# Reading a minibinder's interface with a plant phosphatase

The starting design is an 81-residue minibinder with three helices, set against dual specificity protein phosphatase 1 (isoform X2) from a flowering plant.

Target sequence: MDQFDDYYKNRLQALLRAAYATRFVKDDNVPCQIEEDLFVGSIGAANNKAALKRNNITRILTVAGSMAPAYPNDFTYKVIEVADREDTDLCQYFDECIDFIEEAKRSGGGVFVHCFVGRSRSVTIILAYLIKKRGMILSQALEYVRSKRPQASPNAGFIKQLQKYEQSLRVSKTQESASQPRNVPIEGCGEM

Starting design: MPSIEELLERAEAVLRDVRRLKREGRLTPEKRAKVRRLIKQAVAELAAFRAAYRNGRDEDAQDYAIELSYTLLGIINLLSQ

This is the structural model for those sequences.
């Protein structure tokens, strides 16, 4: 480690410890409830076993790079390793994440969806869920999520991906209706 | 709490030094691959931090700076064994 001295390492550790404790141990440390069995939040809630248990959470969906499960013996984890960048392809994971959420609800437990900061990646997955499973339009879904977690703010690339996802679901519904009275051909949205 | 500007300067300095250490060729192939992945992650996190800061979202920027600092510390620890 010729290029770093202990001063930089120690300063970074000290700053991280203080800032992290204030922000994610003391302040943003509990899941935000979106629906009865669906929660969103940050690493702070992800590291708060008592709060997770108190909310009857049994499954955790992690949407972040290099973040190992904190409680692998207590919860069922799904991990999607992605960075919060506008050019990250998050849409490819929407349907499998939605399936994970639906499986948790069918099993009678809650699901907690999180990333590190709890503002963009995890919120994007929640929005995709609300669009597909609750029939909300994107603007309605984002307003709803912000009413529960005011800091919700997906990056602009994720917003574009959500818009395309919403459009693909409408095209799929239109093809389904137009091709027959309530029969469905399976194609068009990239599902299986 | 450190200023957002101070965190940015430290992050850029750490990334410069990590790239220099990677060029020295002292890493096993496995460790080199892992460091490369973490550097790409750190670059992405720095971009998220800059975007939040540029758009005047100081609280968002602070949270992204914390995430970036976690990644940078992970790289430093890996390089020091």
């Amino acid at each position: 480690m010729d290029q770093f001295d202990d001063y930089y390492k120690n300063r970074l550790q000290a700053l991280l410890r203080a800032a992290y404790a204030t922000r994610f141990v003391k302040d943003d440390n509990v899941p935000c409830q979106i629906e009865e069995d669906l929660f969103v939040g940050s690493i702070g809630a992800a590291n708060n076993k008592a709060a997770l248990k108190r909310n009857n959470i049994t499954r955790i969906l992690t949407v972040a790079g290099s973040m190992a499960p904190a409680y692998p013996n207590d919860f069922t984890y799904k991990v999607i390793e992605v960075a919060d960048r506008e050019d990250t392809d998050l849409c490819q994971y929407f349907d499998e994440c939605i399936d994970f959420i639906e499986e948790a609800k069918r099993s009678g437990g809650g699901v907690f969806v999180h990333c590190f900061v709890g503002r963009s990646r995890s919120v994007t997955i929640i929005l995709a869920y609300l669009i597909k499973k609750r029939g909300m339009i994107l603007s309605q879904a984002l307003e709803y999520v912000r009413s529960k977690r005011p800091q919700a703010s997906p990056n602009a690339g994720f917003i574009k991906q959500l818009q395309k996802y919403e459009q693909s679901l409408r095209v799929s519904k239109t093809q389904e209706s137009a091709s027959q009275p309530r029969n469905v051909p399976i194609e068009g949205c990239g599902e299986m | 709490m450190p200023s957002i500007e101070e965190l940015l300067e430290r992050a850029e300095a750490v990334l410069r030094d990590v790239r220099r250490l990677k060029r020295e060729g002292r890493l096993t192939p496995e460790k080199r691959a892992k460091v490369r992945r973490l550097i790409k992650q750190a670059v992405a996190e720095l971009a998220a931090f800059r975007a939040a800061y540029r758009n005047g979202r100081d609280e968002d920027a602070q949270d992204y700076a914390i995430e970036l600092s976690y990644t940078l510390l992970g790289i430093i620890n890996l390089l020091s064994q």

The binder's third helix supplies most of the contacts. It runs along the target's N-terminal helix from K9 to F24 and reaches the target's F116, V117, R119 and R121. The second helix meets target loops at G65, S66 and R85, and the first rests against the target's F4.

All structures and binding outcomes here come from computer prediction, and none has been measured in the laboratory. Each design makes swaps in the parent, meaning the best binder so far, and is compared with it.

## The third helix and its neighbors

Q: What happens when the starting design takes D17→H and D63→E?

A: Predicted binding is greatly reduced, and the model cannot place the binder reliably. In the parent, D17 rests on the target's F4, and D63 forms salt bridges with the target's R23 and R119. Glutamate keeps the charge but reaches farther, which may suit those arginines poorly, though the histidine could also be responsible.

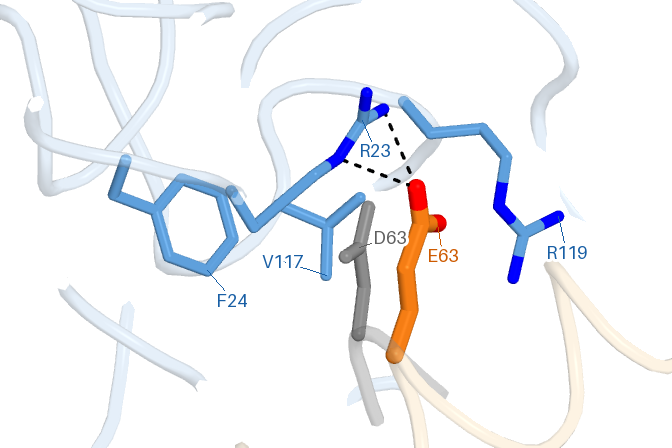
D63→E beside target R23, F24, V117 and R119, with the old side chain in gray, the new one in orange and target residues in blue. Each close-up shows one of several predicted models, with close polar atoms joined by dashes; the description keeps to bonds found in a majority of the models.

Q: How does the binder fare with I66→M and S80→Q?

A: Predicted affinity rises sharply, and this design becomes the parent. M66 keeps isoleucine's contacts with the target's A19, F24 and F116 but leaves Y20 and R23. Where S80 has no lasting contact, the longer Q80 lies against the target's D5 and hydrogen-bonds to its K9. The binder's Y64 also gains a hydrogen bond to the target's D84 backbone, and its Y70 reaches the target's I43 and S66. A flexible methionine and an added polar anchor may both help the helix settle.

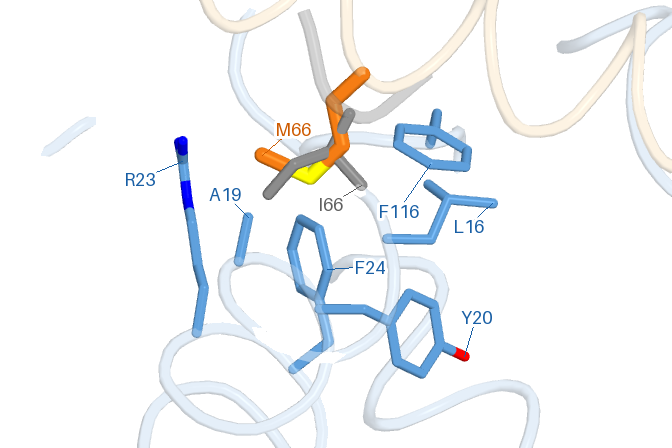
I66→M among target A19, Y20, R23, F24 and F116.

Q: What comes of Q41→Y, E67→F, N77→D and Q80→Y?

A: The design is far less likely to bind, by the model, and has no dependable placement. All four original residues make hydrogen bonds: Q41 to the target's G65 backbone, E67 to its S66, and N77 and Q80 to its K9. E67 also pairs with the target's R121, a salt bridge that phenylalanine cannot make. With so many polar links altered, no single cause stands out.

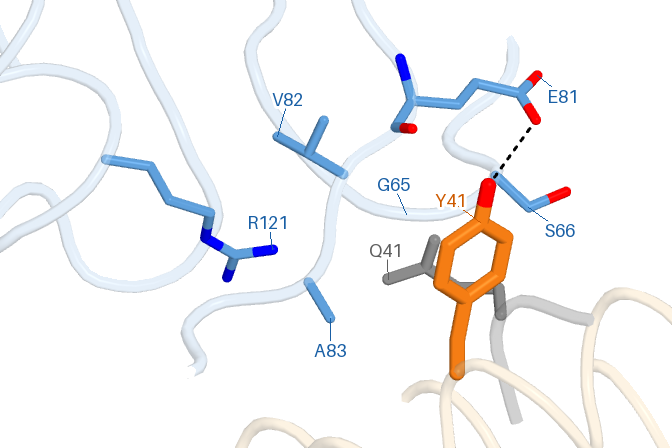
Q41→Y near target G65, S66, E81, V82 and A83.

Q: And if the swaps are P2→M, R37→M, A48→L and E67→I?

A: Predicted binding drops steeply, leaving no trustworthy pose. The parent's P2 touches the target's L15, and its A48 only grazes the target's D84 and R85. The likelier cost is electrostatic, since neutral side chains cannot replace the salt bridges from R37 to the target's E81 and from E67 to its R121.

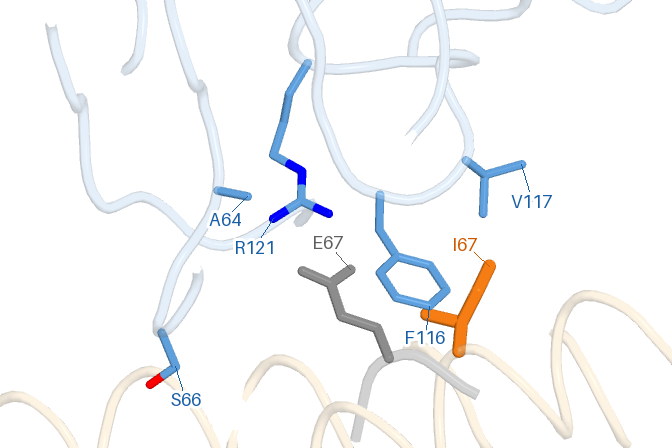
E67→I beside target S66, F116 and R121.

Q: What do D63→A and N77→G do?

A: They are predicted to diminish binding greatly. A63 loses the salt bridges to the target's R23 and R119, and G77 has no side chain to hydrogen-bond with the target's K9. Glycine also tends to loosen a helix. The third helix thus gives up a polar anchor near each end, and either loss may matter.

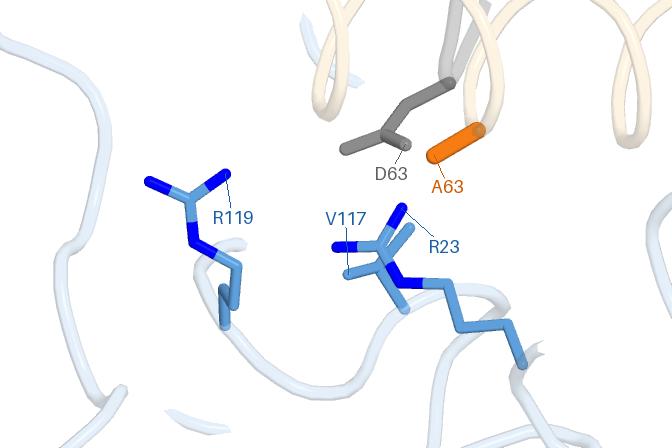
D63→A beside target R23, V117 and R119.

## The edges and center of the binding face

Q: Where do P2→F and D17→I leave the design?

A: Predicted binding is essentially unchanged, so the parent stays. Position 2 trades contact with the target's L15 for contact with its A19. The parent's D17 touches the target's M1 and sits near the like-charged D5, whereas I17 makes no regular contact. Removing that possible repulsion brings no evident gain in this pairing.

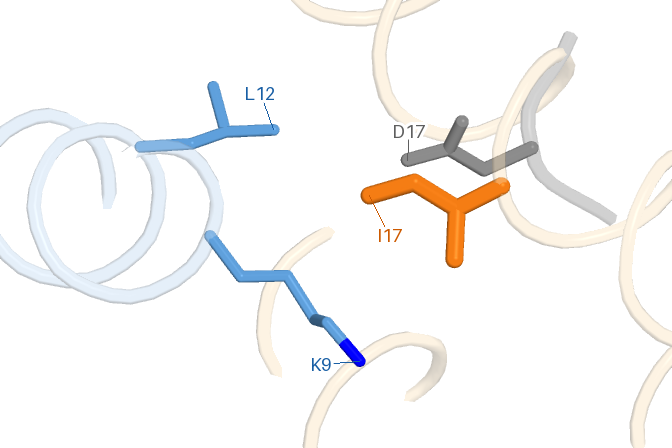
D17→I with target K9 and L12, the old binder overlaid on the new pose.

Q: What is the effect of E45→A with L73→M?

A: Predicted affinity falls a long way. E45 only brushes the target's S66, and A45 loses that touch. M73 keeps leucine's contacts with the target's K9, Q13 and L16 and adds L12. Farther off, however, the binder's Y64 loses its packing and hydrogen bonds with the target's D84. A small shift of the whole helix may cost more than the local gain.

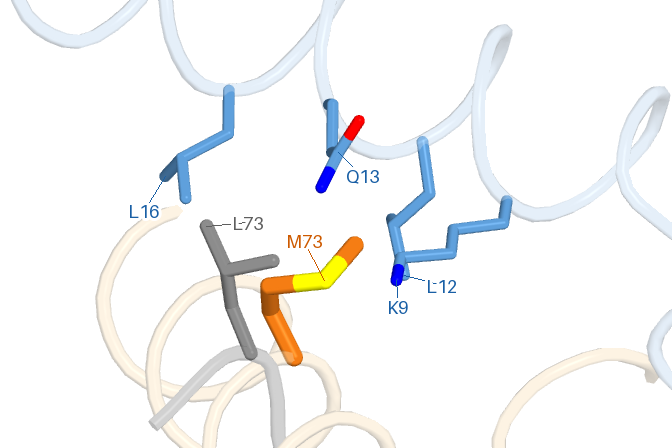
L73→M among target K9, L12, Q13 and L16.

Q: How do E6→K, A13→T, A44→E and E67→S play out?

A: Predicted binding is much reduced, with no reliable docking. K6 puts a positive charge where E6 pairs with the target's R11, and serine cannot reproduce E67's salt bridge to the target's R121. The other swaps enlarge alanines, A13 against the target's F4 and Y8 and A44 near its A83 and R85. The broken charge pairs are plausible causes.

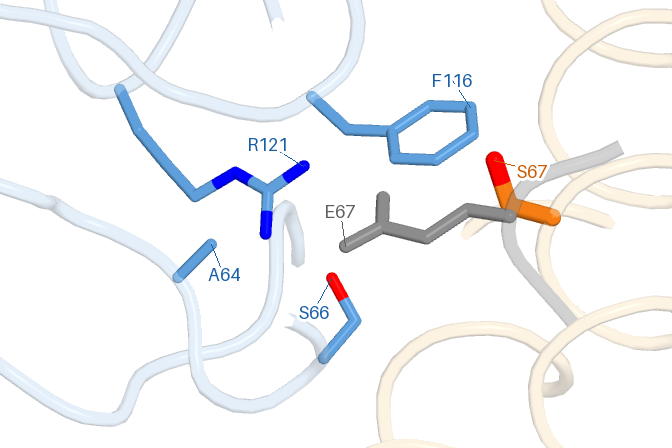
E67→S near target S66, F116 and R121, overlaid on the parent's pose.

Q: What follows from E45→L, A47→M, L73→M and N77→P?

A: This design is less likely to bind, by the model. M47 gains packing against the target's R85, while L45 makes no lasting contact. M73 picks up the target's L12 but leaves Q13 and L16. Proline, which tends to disrupt helices, removes N77's hydrogen bond to the target's K9. The binder's Q80 loses its bond to K9 too, and Y64 loses one to the target's D84. These polar losses probably outweigh the added packing.

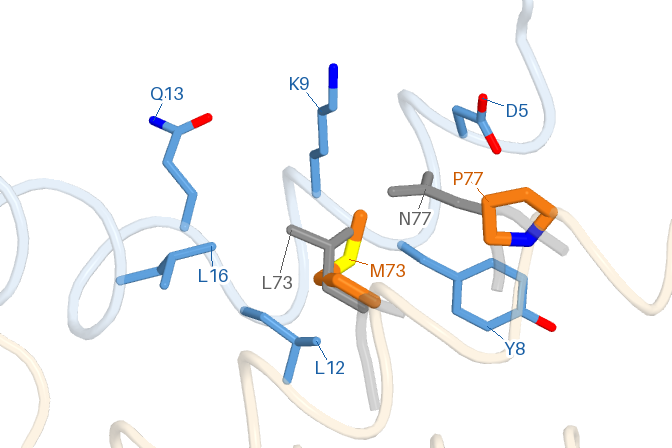
L73→M and N77→P along target K9, L12, Q13 and L16.

Q: How does the model treat E67→L with L73→A?

A: Predicted affinity falls heavily, and no convincing pose emerges. Leucine cannot pair with the target's R121 as E67 does. Alanine is probably too short to fill L73's place against the target's K9, Q13 and L16. Either change could unseat the third helix.

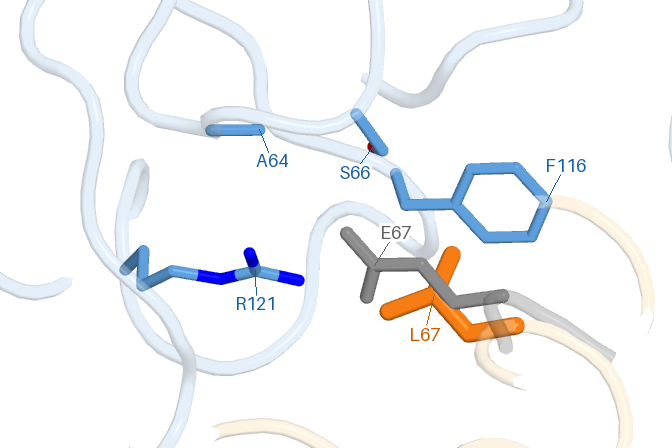
E67→L near target S66, F116 and R121, overlaid on the parent's pose.

Q: What about Y70→L together with L73→M?

A: The pair is predicted to diminish binding severely, with no credible placement. The parent's Y70 spans the target's Y20, I43, S66, M67 and F116, an area that leucine is unlikely to cover. Earlier designs carrying M73 still dock, which casts suspicion on the lost ring without isolating it.

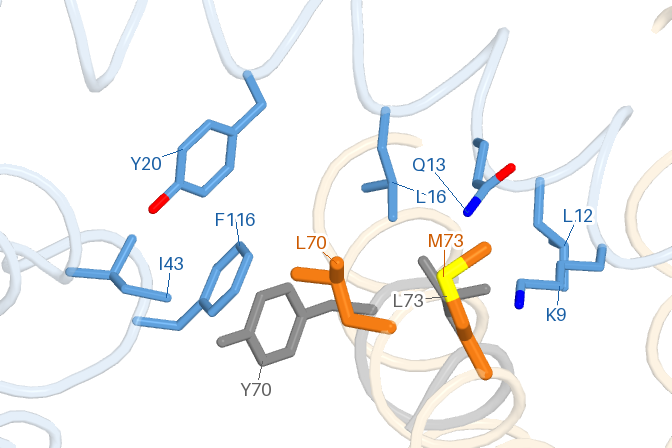
Y70→L and L73→M near target L12, L16, Y20, I43 and F116, overlaid on the parent's pose.

## The target's loops and N-terminus

Q: What results from P2→M, Q41→N, A48→Y and L73→F?

A: Predicted binding is strongly reduced. M2 only skims the target's L12 and L15, and the shorter N41 loses glutamine's hydrogen bond to the target's G65. Of leucine's target partners, F73 keeps only Q13. Y48 gains packing on the target's D84 and R85 and a hydrogen bond to its E86 backbone, but the binder's Y64 loses its bonds to D84. New contacts at the rim seem a poor exchange for established ones.

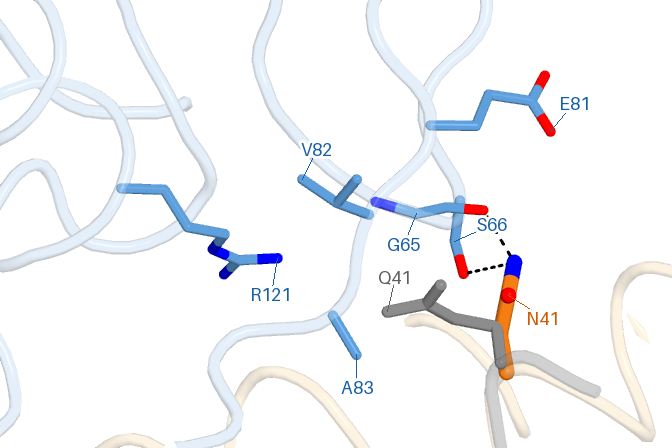
Q41→N near target G65, S66, E81, V82 and A83.

Q: What happens with D17→R, A44→V, E67→Q and Q80→H?

A: The model finds binding far less likely and settles on no firm pose. R17 reverses a charge near the target's D5, V44 adds bulk near its R85, and H80 alters a link to its K9. Q67 keeps glutamate's shape but lacks the charge that pairs with the target's R121. Every design so far that replaces E67 loses its pose, which suggests this charge matters, although other swaps always come with it.

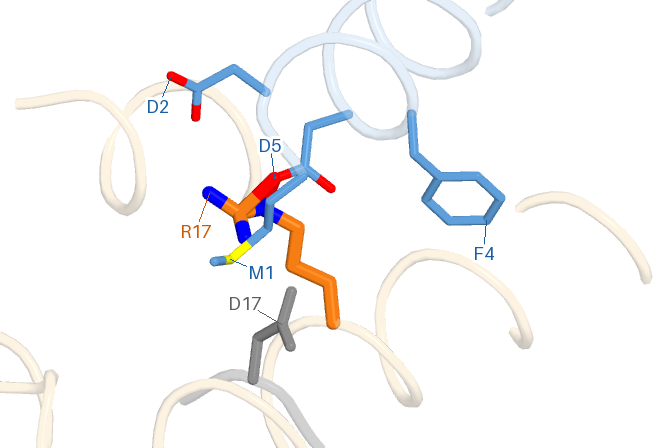
D17→R near target M1, D2, F4 and D5.

Q: How does a design with E6→M, A13→Q, E45→Y and L73→F do?

A: Predicted affinity falls sharply, and the placement is uncertain. M6 cannot keep the salt bridge to the target's R11. The other swaps add bulk: Q13 against the target's F4 and Y8, Y45 near its S66, and F73 against its N-terminal helix. Crowding is plausible, but there is no reliable structure to confirm it.

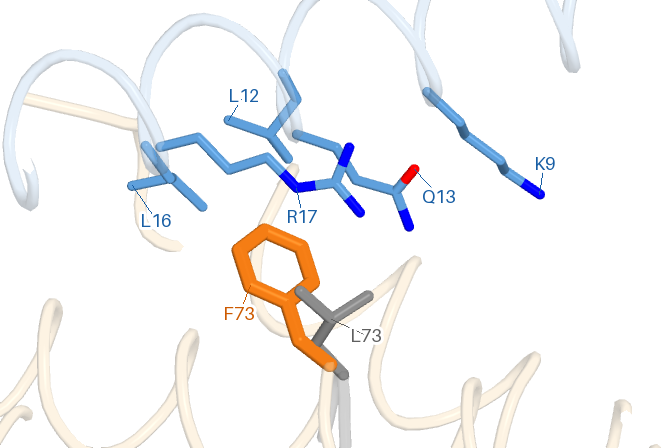
L73→F among target K9, L12, Q13 and L16.

Q: What do A13→Y, D17→F, L38→T and A44→Y bring?

A: Predicted binding is greatly reduced, despite several new contacts. Y13 keeps alanine's contacts with the target's F4 and Y8, and F17 moves from the target's M1 to its Q3 and F4. T38 hydrogen-bonds to the target's S66, and Y44 lies on its R85. Meanwhile, the binder's Y64 loses its packing and a hydrogen bond at the target's D84, and Y70 leaves the target's S66. The added rings may nudge the third helix out of position.

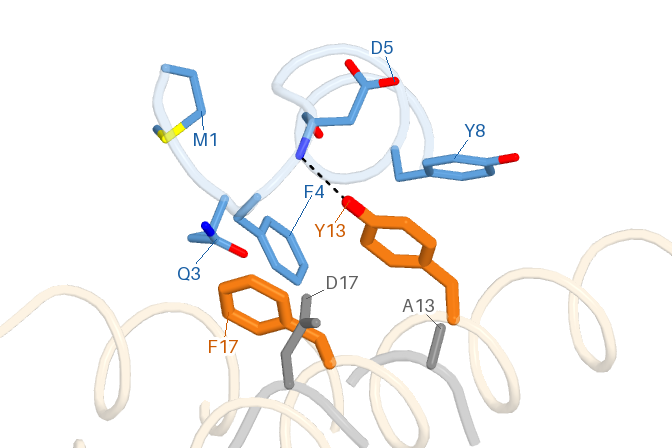
A13→Y and D17→F beside target M1, Q3, F4, D5 and Y8.

Q: What is the outcome of R10→T, A13→G, D17→R and Q41→F?

A: The set is predicted to boost binding, and this design becomes the parent. T10 keeps contact with the target's Y8 and L12 while removing a positive charge beside its R11, which now also pairs with the binder's E9. R17 turns a like-charge encounter into salt bridges with the target's D2 and D5. G13 only grazes the target's F4 and Y8. F41 gives up a hydrogen bond but spreads over the target's G65, E81, V82 and A83. Better charge matching and broader packing probably contribute, though no swap can be credited alone. The earlier designs with R17 or a ring at 41 also lack E67, which may mask any benefit.

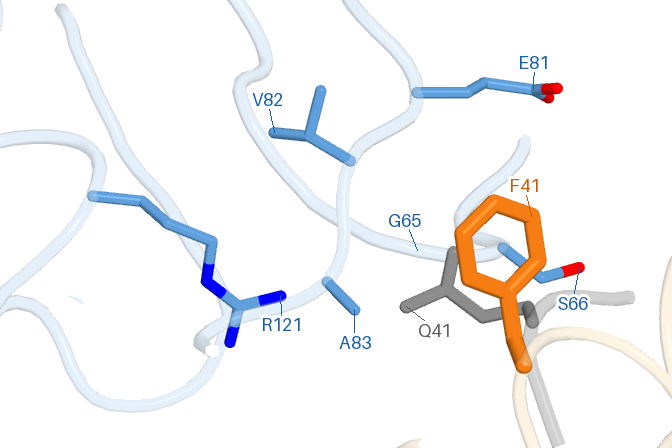
Q41→F beside target G65, E81, V82 and A83.

Q: How does this parent respond to Y53→L and I76→V?

A: Predicted binding stays about level, and the parent is kept. Neither residue at 53 makes lasting contact with the target. The smaller V76 holds on to the target's D5 and K9 but loses Y8, so that contact appears dispensable here.

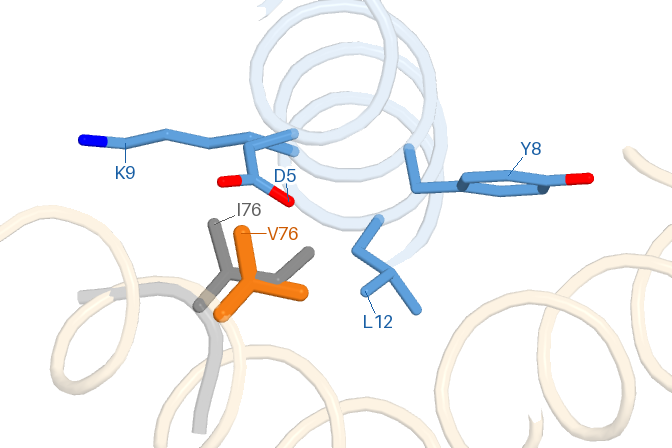
I76→V beside target D5, Y8, K9 and L12.

Q: What comes of E9→Y, R17→N, R20→F and A47→Y?

A: Predicted affinity falls. Y9 exchanges the salt bridge to the target's R11 for packing on its Y8. N17 still touches the target's F4 and hydrogen-bonds to its D5, but the salt bridges to D2 and D5 are gone. F20 and Y47 gain packing on the target's M1 and R85, respectively. The aromatic contacts apparently do not make up for the lost charge pairs.

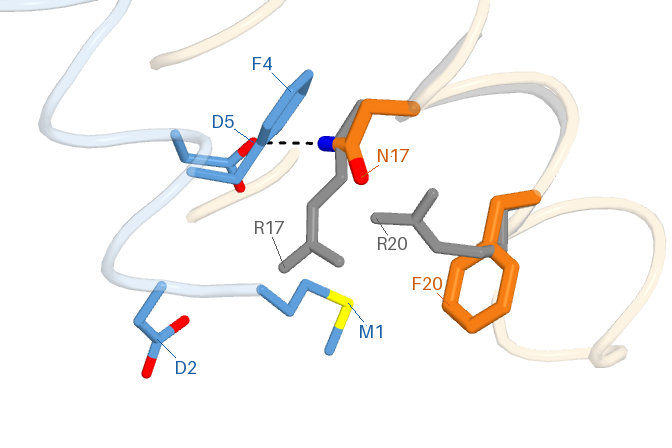
R17→N and R20→F near target M1, D2, F4 and D5.

## The whole interface

The best design carries I66→M and S80→Q, followed by R10→T, A13→G, D17→R and Q41→F. Its predicted binding is much improved over the start, and the model is confident in its interface.

Final design: MPSIEELLETAEGVLRRVRRLKREGRLTPEKRAKVRRLIKFAVAELAAFRAAYRNGRDEDAQDYAMELSYTLLGIINLLQQ

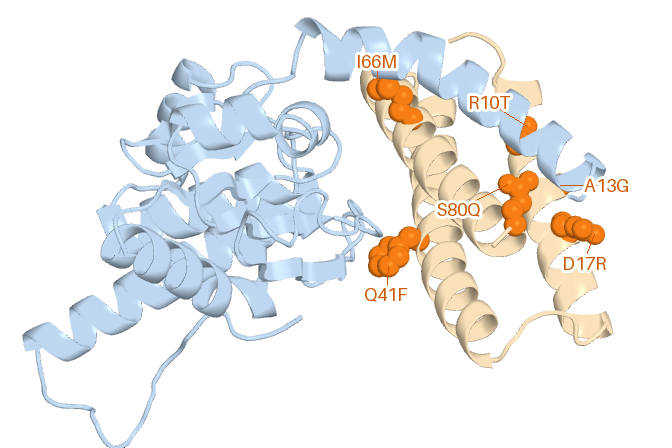
The final complex, with the target in pale blue, the binder in pale orange and side chains that differ from the start as orange spheres.

The predictions favor a third helix with a hydrophobic center. The binder's M66 sits against the target's A19, F24 and F116, its aromatic Y70 against I43 and F116, and its L73 against the stretch from K9 to L16. Polar anchors secure this helix. Acidic D60, D63 and E67 meet the target's R23, R119 and R121, Y64 hydrogen-bonds to the target's D84, and N77 and Q80 to its K9.

On the other helices, the predictions favor complementary charges: E6 and E9 facing the target's R11, R17 facing its D2 and D5, and R37 facing its E81. The best design also has small, neutral residues at 10 and 13, and phenylalanine at 41 over the target's E81 to A83.

Because swaps come in groups, these preferences are inferences. The predictions argue against removing the acids at 63 and 67, replacing Y70 or L73, and putting glycine or proline at 77. They also discourage bulk at the rim when it comes at the expense of salt bridges or of Y64's hold on the target's D84.